The target is the J domain of the chaperone protein DnaJ from Stenotrophomonas maltophilia.

Target sequence: DYYEVLGVARTANDEELKKAYRRCAMKFHPDRNPGDAAAEASFKECKEAYEVLSDGNKRRMYDSHG

Starting antibody Fv, numbered sequentially along each chain: VH: QVQLLESGGKLVKPGGSLRLSCAASGFTFSNYSMIWIRQAPGKGLEWISYISYDGNIKIYADSLMGRFTISRDNAKNSLYLQMNSLRTEDTAVYYCARRIFSPSDNDEDEEEKDHWGQGTLVTVSS VL: DIVMTQSPLSLPVTPGEPASISCRSSQSHYEKTGGFEYEWYLQKPGQSPQLLIYLAPFRASGVPDRFSGSGSGTDFTLKISRVEAEDAGVYYCMQSDEYPRTFGGGTKVEIK

A model of the two together, with the target as the first chain:
């Protein structure tokens, strides 16, 4: 669940999503986690969650299927 | 104030060796990954090497063909680049840079900015 | 290695006008759901480079909000909504999606 990946409520606004994404991405960034396959997977999850939830159309689509 | 000061650039002959140093101050050096980037005269930027904050992971551009070694001494707040088998195409200004990422979750105290030294010129010529 | 191709090579701009710089990756990342990771840098005349955009779309500290980055797939754009004299310099994109990192060839922005 993308909301769980970012650690935000389903009602999160754009600013909350942006802040959560930055925190998630910095935590797992390759510059802080070199050679860590689990961190790499988490980093990609952060990016994926934000890509979907930060776009109004993609977010509505995601929420309707869940 | 965050400062990065490169040194060691000079004229060397092809096939020679040279060690560059980068002295860091104004931040907790051991928390940050560091990179070397070079710029040949009149040319663009070329990423050349990375070292993790603890020094355990080192990564190099393929163009270096194993001739350079990045290292750090966290006790001395220093970053190094050992360059061997130098070639004329290695002529460049060499920059050390600190990556942007903070060790903390506290966004209010975090400076989200990279820092670069002023560069040191390496000239490889016979 | 991923090749990053910038255009234009030179961009003369009148102060107060918008500017747009393009960067294209040699590899498609459409199979990646998290998008392609890239950064933008500015090197002002006689200075070291400085980061403008990271973890797109974030601006580095101190970068004015007239700078914005966008793009997807293989195509990325840096926009300056109202160019100022201090914006003159060479702009570089860099992919930070895989190692080794690679820079684009640069775009020289000149203020008329």

All structures here are predicted, and every judgement about binding rests on those computed interfaces rather than on measurement.

## Design 1: Heavy-chain position 106

Heavy-chain Asn106Gln performs about as well in silico as the starting design, which remains the current lead. Neither amide makes steady contact with the target from this CDR-H3 position. Elsewhere, heavy-chain Ser33 loses its hydrogen bond to the backbone of target Asp31, at no evident cost.

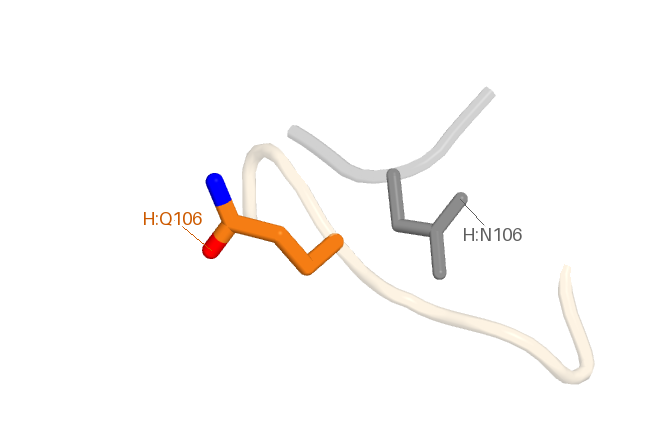
Heavy-chain Asn106Gln, with the old side chain in gray and the new in orange; target residues, blue in these close-ups, are too distant to be drawn. Throughout, dashed lines are the polar contacts of just the one model drawn; the text goes by what most predictions agree on, which may be fewer bonds.

## Design 2: Light-chain position 35

Light-chain Gly35Asp is expected to be a weaker binder than the current lead. The CDR-L1 glycine hydrogen-bonds through its backbone to target Lys47, whereas the aspartate variant cannot be placed on the target with confidence. The new carboxylate may be repelled by nearby target Glu51.

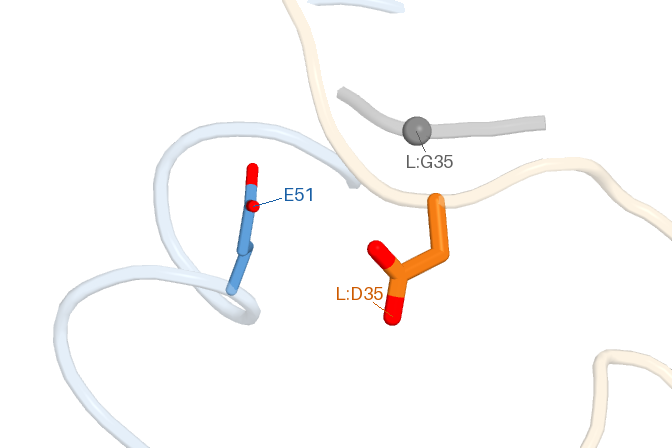
Light-chain Gly35Asp with target Glu51.

## Design 3: Light-chain position 54

With light-chain Tyr54Asp, the design underperforms in silico. This framework tyrosine only grazes target Arg22, yet its replacement leaves no reliable binding pose. Although aspartate could in principle pair with arginine, the ring may matter more, perhaps as support for the neighbouring CDR-L2.

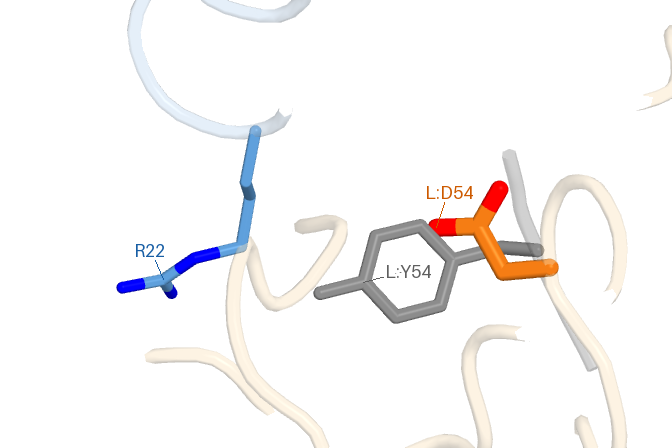
Light-chain Tyr54Asp, overlaid on the earlier design's pose, with target Arg22.

## Design 4: Heavy-chain position 57

Heavy-chain Ile57Thr leaves predicted binding essentially unchanged. In CDR-H2, both residues pack against Pro34 in the target's loop. Threonine retains a branched shape and a methyl group, which appear sufficient for this contact.

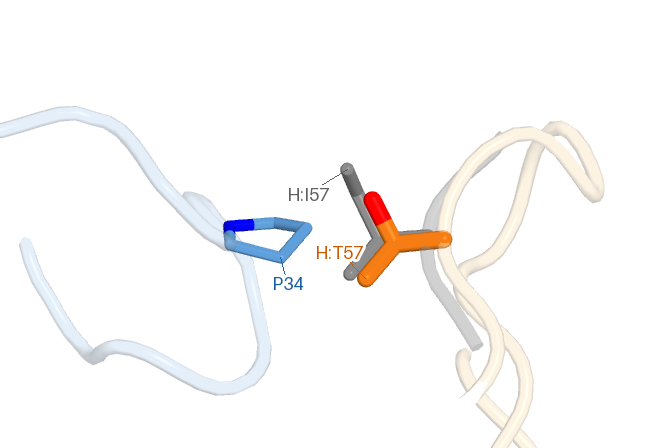
Heavy-chain Ile57Thr with target Pro34.

## Design 5: Light-chain position 54

Light-chain Tyr54Phe matches the current lead in silico and is not adopted. A glancing contact with target Arg22 gives way to an equally light one with target Met26. Set beside the aspartate result, this suggests that the ring is useful and its hydroxyl dispensable at this stage.

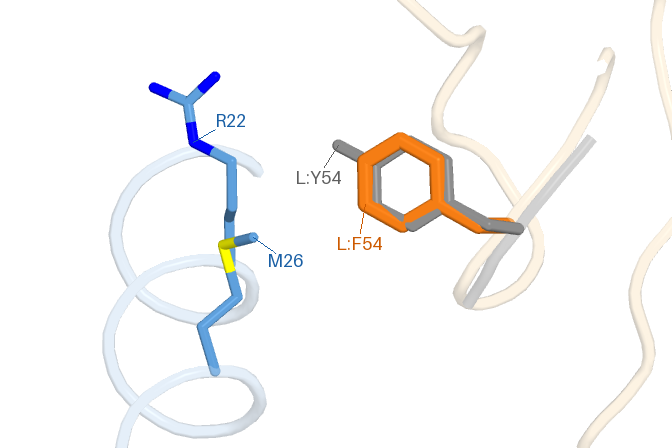
Light-chain Tyr54Phe with target Arg22 and Met26.

## Design 6: CDR-H2 and CDR-L2

Combining heavy-chain Ser52Met and Tyr53Arg with light-chain Leu55Ala yields a design expected to bind more weakly. In the current lead, heavy-chain Ser52 rests on target Pro34, heavy-chain Tyr53 has no steady partner, and light-chain Leu55 covers target Ala25, Met26 and Phe43. The variant has no dependable pose. Alanine may leave that hydrophobic patch unfilled, but the three changes cannot be separated.

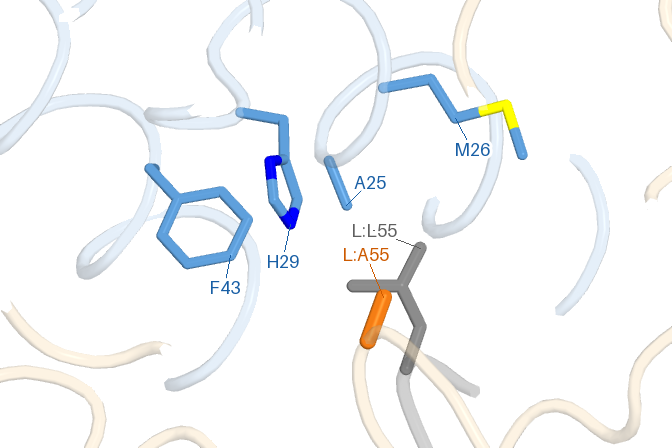
Light-chain Leu55Ala with target Ala25, Met26, His29 and Phe43.

## Design 7: Light-chain position 33

Light-chain Thr33Ser makes no appreciable difference in silico. The CDR-L1 threonine brushes target Glu48 and Glu51, and serine does the same while also grazing target Lys44. The lost methyl group seems to contribute little at this charged margin.

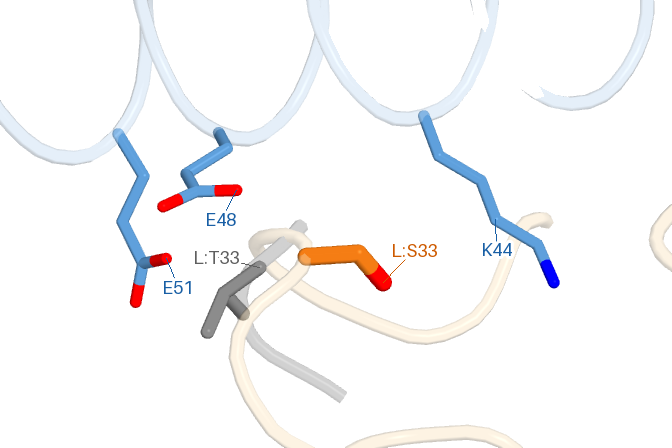
Light-chain Thr33Ser with target Lys44, Glu48 and Glu51.

## Design 8: Light-chain position 57

Light-chain Pro57Leu outperforms the starting design in silico and becomes the current lead. Where the CDR-L2 proline scarcely reaches target Tyr50, leucine packs against both target Tyr21 and Tyr50. Its longer nonpolar side chain plausibly covers these aromatic rings more fully. Elsewhere, heavy-chain Tyr53 gains packing on target Pro34 and light-chain Tyr30 on target Glu51, while heavy-chain Tyr50 loses its packing on target Asp31.

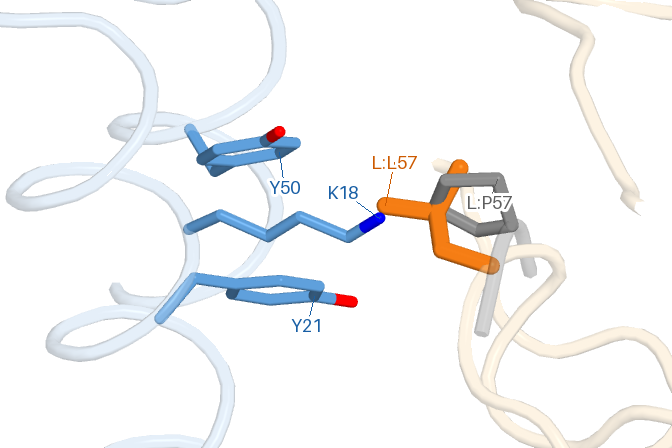
Light-chain Pro57Leu with target Lys18, Tyr21 and Tyr50.

## Design 9: Heavy-chain position 57

Heavy-chain Ile57Ser underperforms the new lead in silico. Isoleucine packs on target Pro34, but serine only skims it. Since threonine preserved both the contact and the performance, the likely problem is too little nonpolar bulk rather than the hydroxyl.

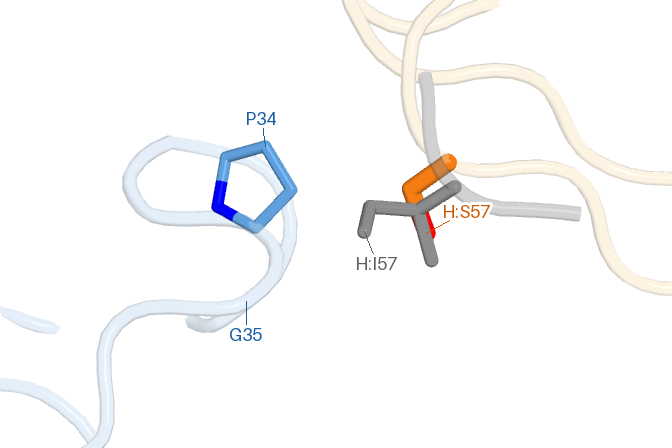
Heavy-chain Ile57Ser with target Pro34 and Gly35.

## Design 10: Heavy-chain position 50

Predicted binding holds level with heavy-chain Tyr50Arg, so the current lead stands. The CDR-H2 tyrosine lightly touches target Pro30, Asp31 and Pro34, whereas arginine forms a salt bridge with Asp31 and a hydrogen bond to its backbone. CDR-H3 also gains contacts with target Arg22 and Arg23, while light-chain Tyr30 loses its packing on target Glu51. The contacts do not explain why these additions bring no advantage.

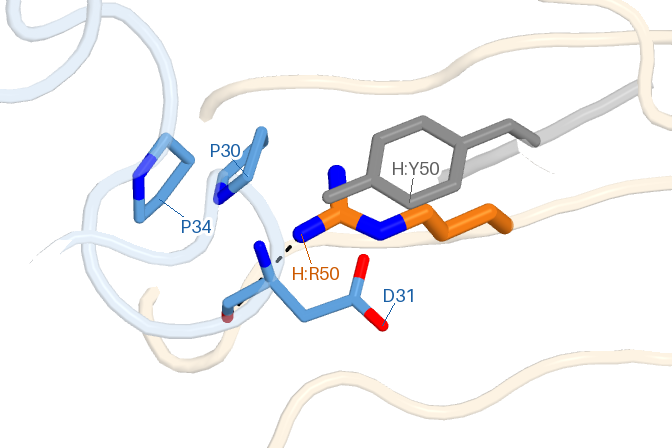
Heavy-chain Tyr50Arg with target Pro30, Asp31 and Pro34.

## Design 11: Light-chain position 35

Light-chain Gly35Ile is expected to be a stronger binder and is carried forward with light-chain Leu57. In the preceding lead, glycine makes only marginal contact with target Lys47; isoleucine packs against target Tyr50 and Glu51. Heavy-chain Glu112 also gains packing on target Arg22, and light-chain Tyr30 loses it on Glu51. Together with the aspartate result, this suggests that the site has room for a side chain and prefers a nonpolar one to an acid.

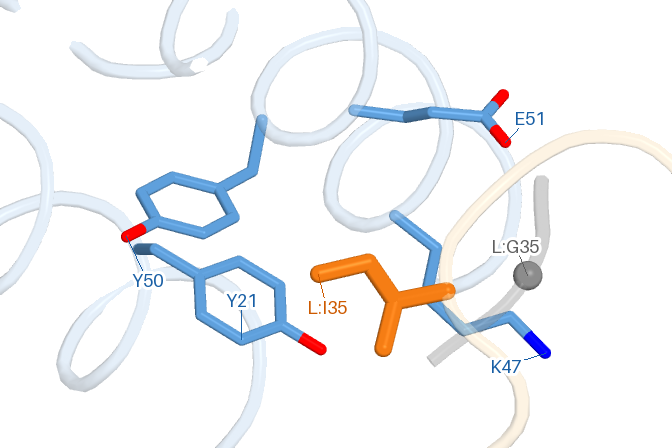
Light-chain Gly35Ile with target Tyr21, Lys47, Tyr50 and Glu51.

## Design 12: CDR-H3 and CDR-L1

Heavy-chain Asp105Ser and Asp107Glu, together with light-chain Thr33His, perform on a par with the current lead in silico and are not retained. Heavy-chain position 105 has no steady contact before or after, and position 107 exchanges packing on target Arg23 for a faint contact with target Arg32. Light-chain position 33 goes from packing on target Glu48 to grazing Lys44, Lys47 and Glu48. These positions appear tolerant, although opposing effects could cancel.

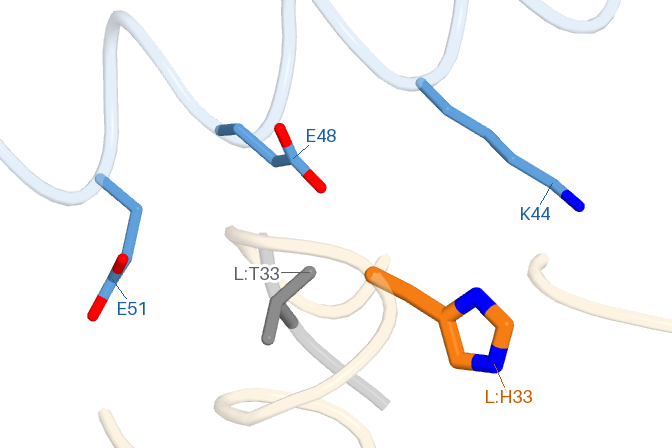
Light-chain Thr33His with target Lys44, Glu48 and Glu51.

## Design 13: Heavy-chain positions 101, 104 and 107

The heavy-chain changes Phe101Leu, Ser104Asn and Asp107Ile together underperform in silico. Leucine keeps the phenylalanine's packing on target Met26 and His29 but not Asp31. Position 104 still only brushes target Arg32, and position 107 moves from target Arg23 to Met26 and Arg32.

The light chain gains packing on target Met26 and Phe43, but its Ile35 loses target Tyr50 and its Tyr54 loses a hydrogen bond to target Arg22. Heavy-chain Glu112 also stops packing on Arg22. Removing a broad ring, or an acid near arginines, could be costly, but neither change is isolated.

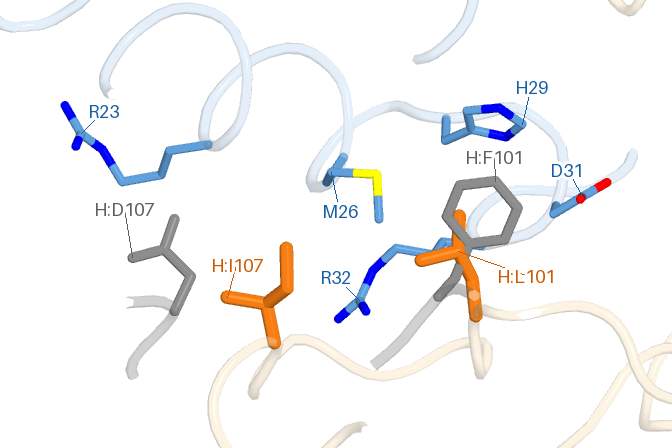
Heavy-chain Phe101Leu and Asp107Ile with target Arg23, Met26, His29, Asp31 and Arg32.

## Design 14: Heavy-chain position 106

Applied to the current lead, heavy-chain Asn106Gln again leaves expected binding about the same. Neither residue engages the target steadily, consistent with a position outside the interface. Light-chain Leu55 gains packing on target Phe43 without evident benefit.

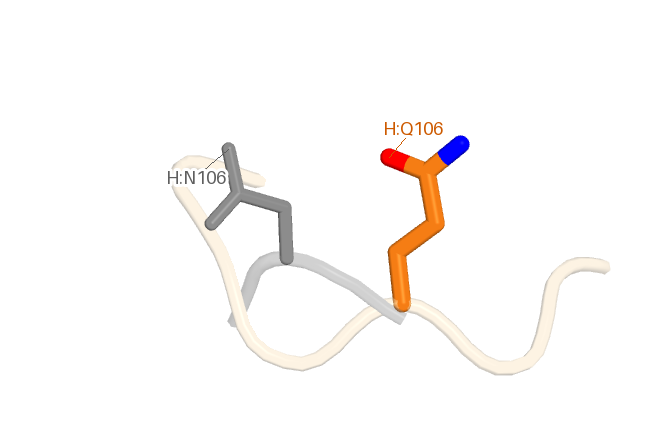
Heavy-chain Asn106Gln, with no target residue near enough to be drawn.

## Design 15: CDR-H2 and CDR-L2

A design carrying heavy-chain Tyr50Lys with light-chain Leu57Tyr and Phe58Lys is expected to be a far weaker binder. In the current lead, heavy-chain Tyr50 only skims the target's loop, light-chain Leu57 packs on target Tyr21 and Tyr50, and light-chain Phe58 lies against target Lys18, Tyr21 and Arg22. No credible pose emerges for the variant. Lysine at light-chain 58 would replace an aromatic surface with positive charge beside two basic residues, a plausible cause, though the other changes may contribute.

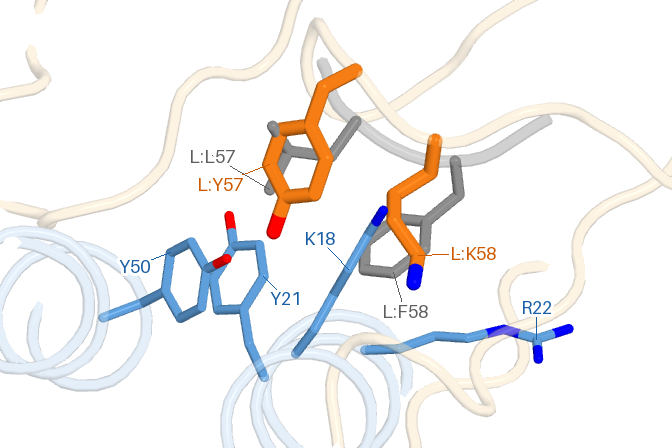
Light-chain Leu57Tyr and Phe58Lys, overlaid on the earlier design's pose, with target Lys18, Tyr21, Arg22 and Tyr50.

## Design 16: Heavy-chain position 53

Heavy-chain Tyr53Glu underperforms the current lead in silico. This CDR-H2 position trades packing on target Pro34 for a salt bridge with target Arg32. Heavy-chain Ser52 also loses Pro34, and light-chain Ile35 loses its packing on target Tyr50 and Glu51, although light-chain Leu55 gains target Phe43. The new ion pair apparently cannot compensate for the packing lost on both chains.

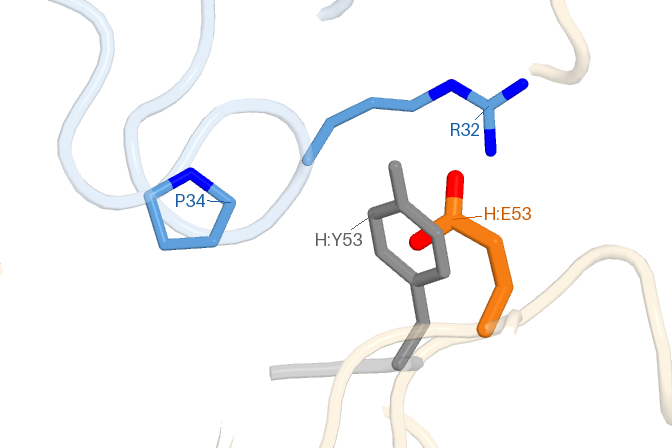
Heavy-chain Tyr53Glu with target Arg32 and Pro34.

## Design 17: CDR-H3 and CDR-L1

Heavy-chain Glu112Ile, combined with light-chain Thr33His and Glu37Asp, outperforms the current lead in silico, and all three changes are kept. Heavy-chain position 112 gives up packing and a salt bridge with target Arg22 to pack on target Met26. Light-chain Glu37 hydrogen-bonds to target Tyr21 and packs on Phe43 and Lys47; the shorter aspartate keeps Phe43 and hydrogen-bonds to target His29 instead. Light-chain His33 replaces threonine's packing on target Glu48 with light contacts to Lys44, Lys47 and Glu48.

Elsewhere, light-chain Ile35 loses packing on target Glu51, and light-chain Tyr99 its hydrogen bond to target Asp31. Nonpolar cover for Met26 and the new bond to His29 are both plausible benefits, but no single change can be credited.

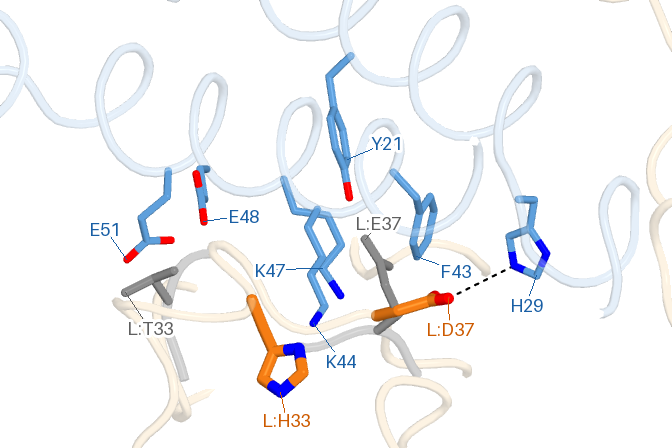
Light-chain Glu37Asp and Thr33His with target Tyr21, His29, Phe43, Lys44, Lys47, Glu48 and Glu51.

## Design 18: Light-chain position 55

With light-chain Leu55Trp, the design underperforms by a wide margin in silico and is discarded. Leucine packs on target Ala25 and Phe43; tryptophan spreads over Arg22, Ala25, Met26 and His29 but loses Phe43. Light-chain Ile35 and Leu57 also lose their packing on target Lys47 and Tyr21, respectively. The indole is probably too large to settle here and displaces neighbouring contacts.

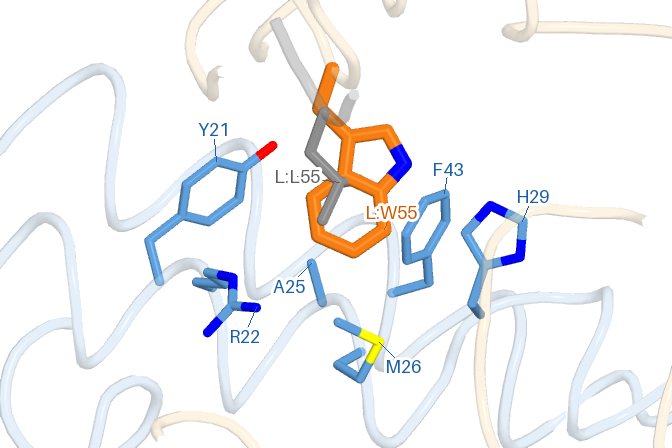
Light-chain Leu55Trp with target Tyr21, Arg22, Ala25, Met26, His29 and Phe43.

## The final design and the target's preferences

The best design overall is design 17, which carries heavy-chain Glu112Ile and light-chain Thr33His, Gly35Ile, Glu37Asp and Pro57Leu. It has a confidently predicted interface and is expected to be a far stronger binder than the starting design.

Final sequence: VH: QVQLLESGGKLVKPGGSLRLSCAASGFTFSNYSMIWIRQAPGKGLEWISYISYDGNIKIYADSLMGRFTISRDNAKNSLYLQMNSLRTEDTAVYYCARRIFSPSDNDEDEEIKDHWGQGTLVTVSS VL: DIVMTQSPLSLPVTPGEPASISCRSSQSHYEKHGIFDYEWYLQKPGQSPQLLIYLALFRASGVPDRFSGSGSGTDFTLKISRVEAEDAGVYYCMQSDEYPRTFGGGTKVEIK

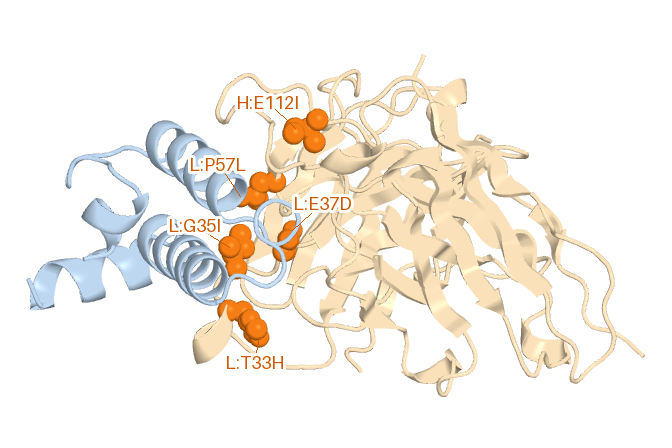
The final complex, with the target in pale blue, the binder in pale orange and side chains that differ from the start as orange spheres.

On the target's helices, the predictions favor nonpolar side chains of fitting size. The clearest gains come from light-chain Ile35 and Leu57, which both cover target Tyr21 and Tyr50. Light-chain Leu55 fits against target Ala25 and Phe43, and light-chain Phe58 against target Lys18, Tyr21 and Arg22. A ring is favored at light-chain 54. Heavy-chain Ile112 on target Met26 and light-chain Asp37 at target His29 are supported only in combination.

At the target's loop, the predictions favor keeping Pro34 covered with heavy-chain Tyr53 and an isoleucine or threonine at heavy-chain 57, while heavy-chain Phe101 spans target Met26, His29, Asp31 and Arg32. The final model also pairs heavy-chain Arg99 with target Asp31, heavy-chain Asp107 and Glu110 with target Arg32, and light-chain Asp97 with target Lys47, although these pairs are not tested individually.

The predictions disfavor aspartate at light-chain 35 or 54, tryptophan at light-chain 55, glutamate at heavy-chain 53 and serine at heavy-chain 57. With less certainty, they also disfavor alanine at light-chain 55 and lysine at light-chain 58. Across these designs, they reward well-fitted packing more consistently than added salt bridges.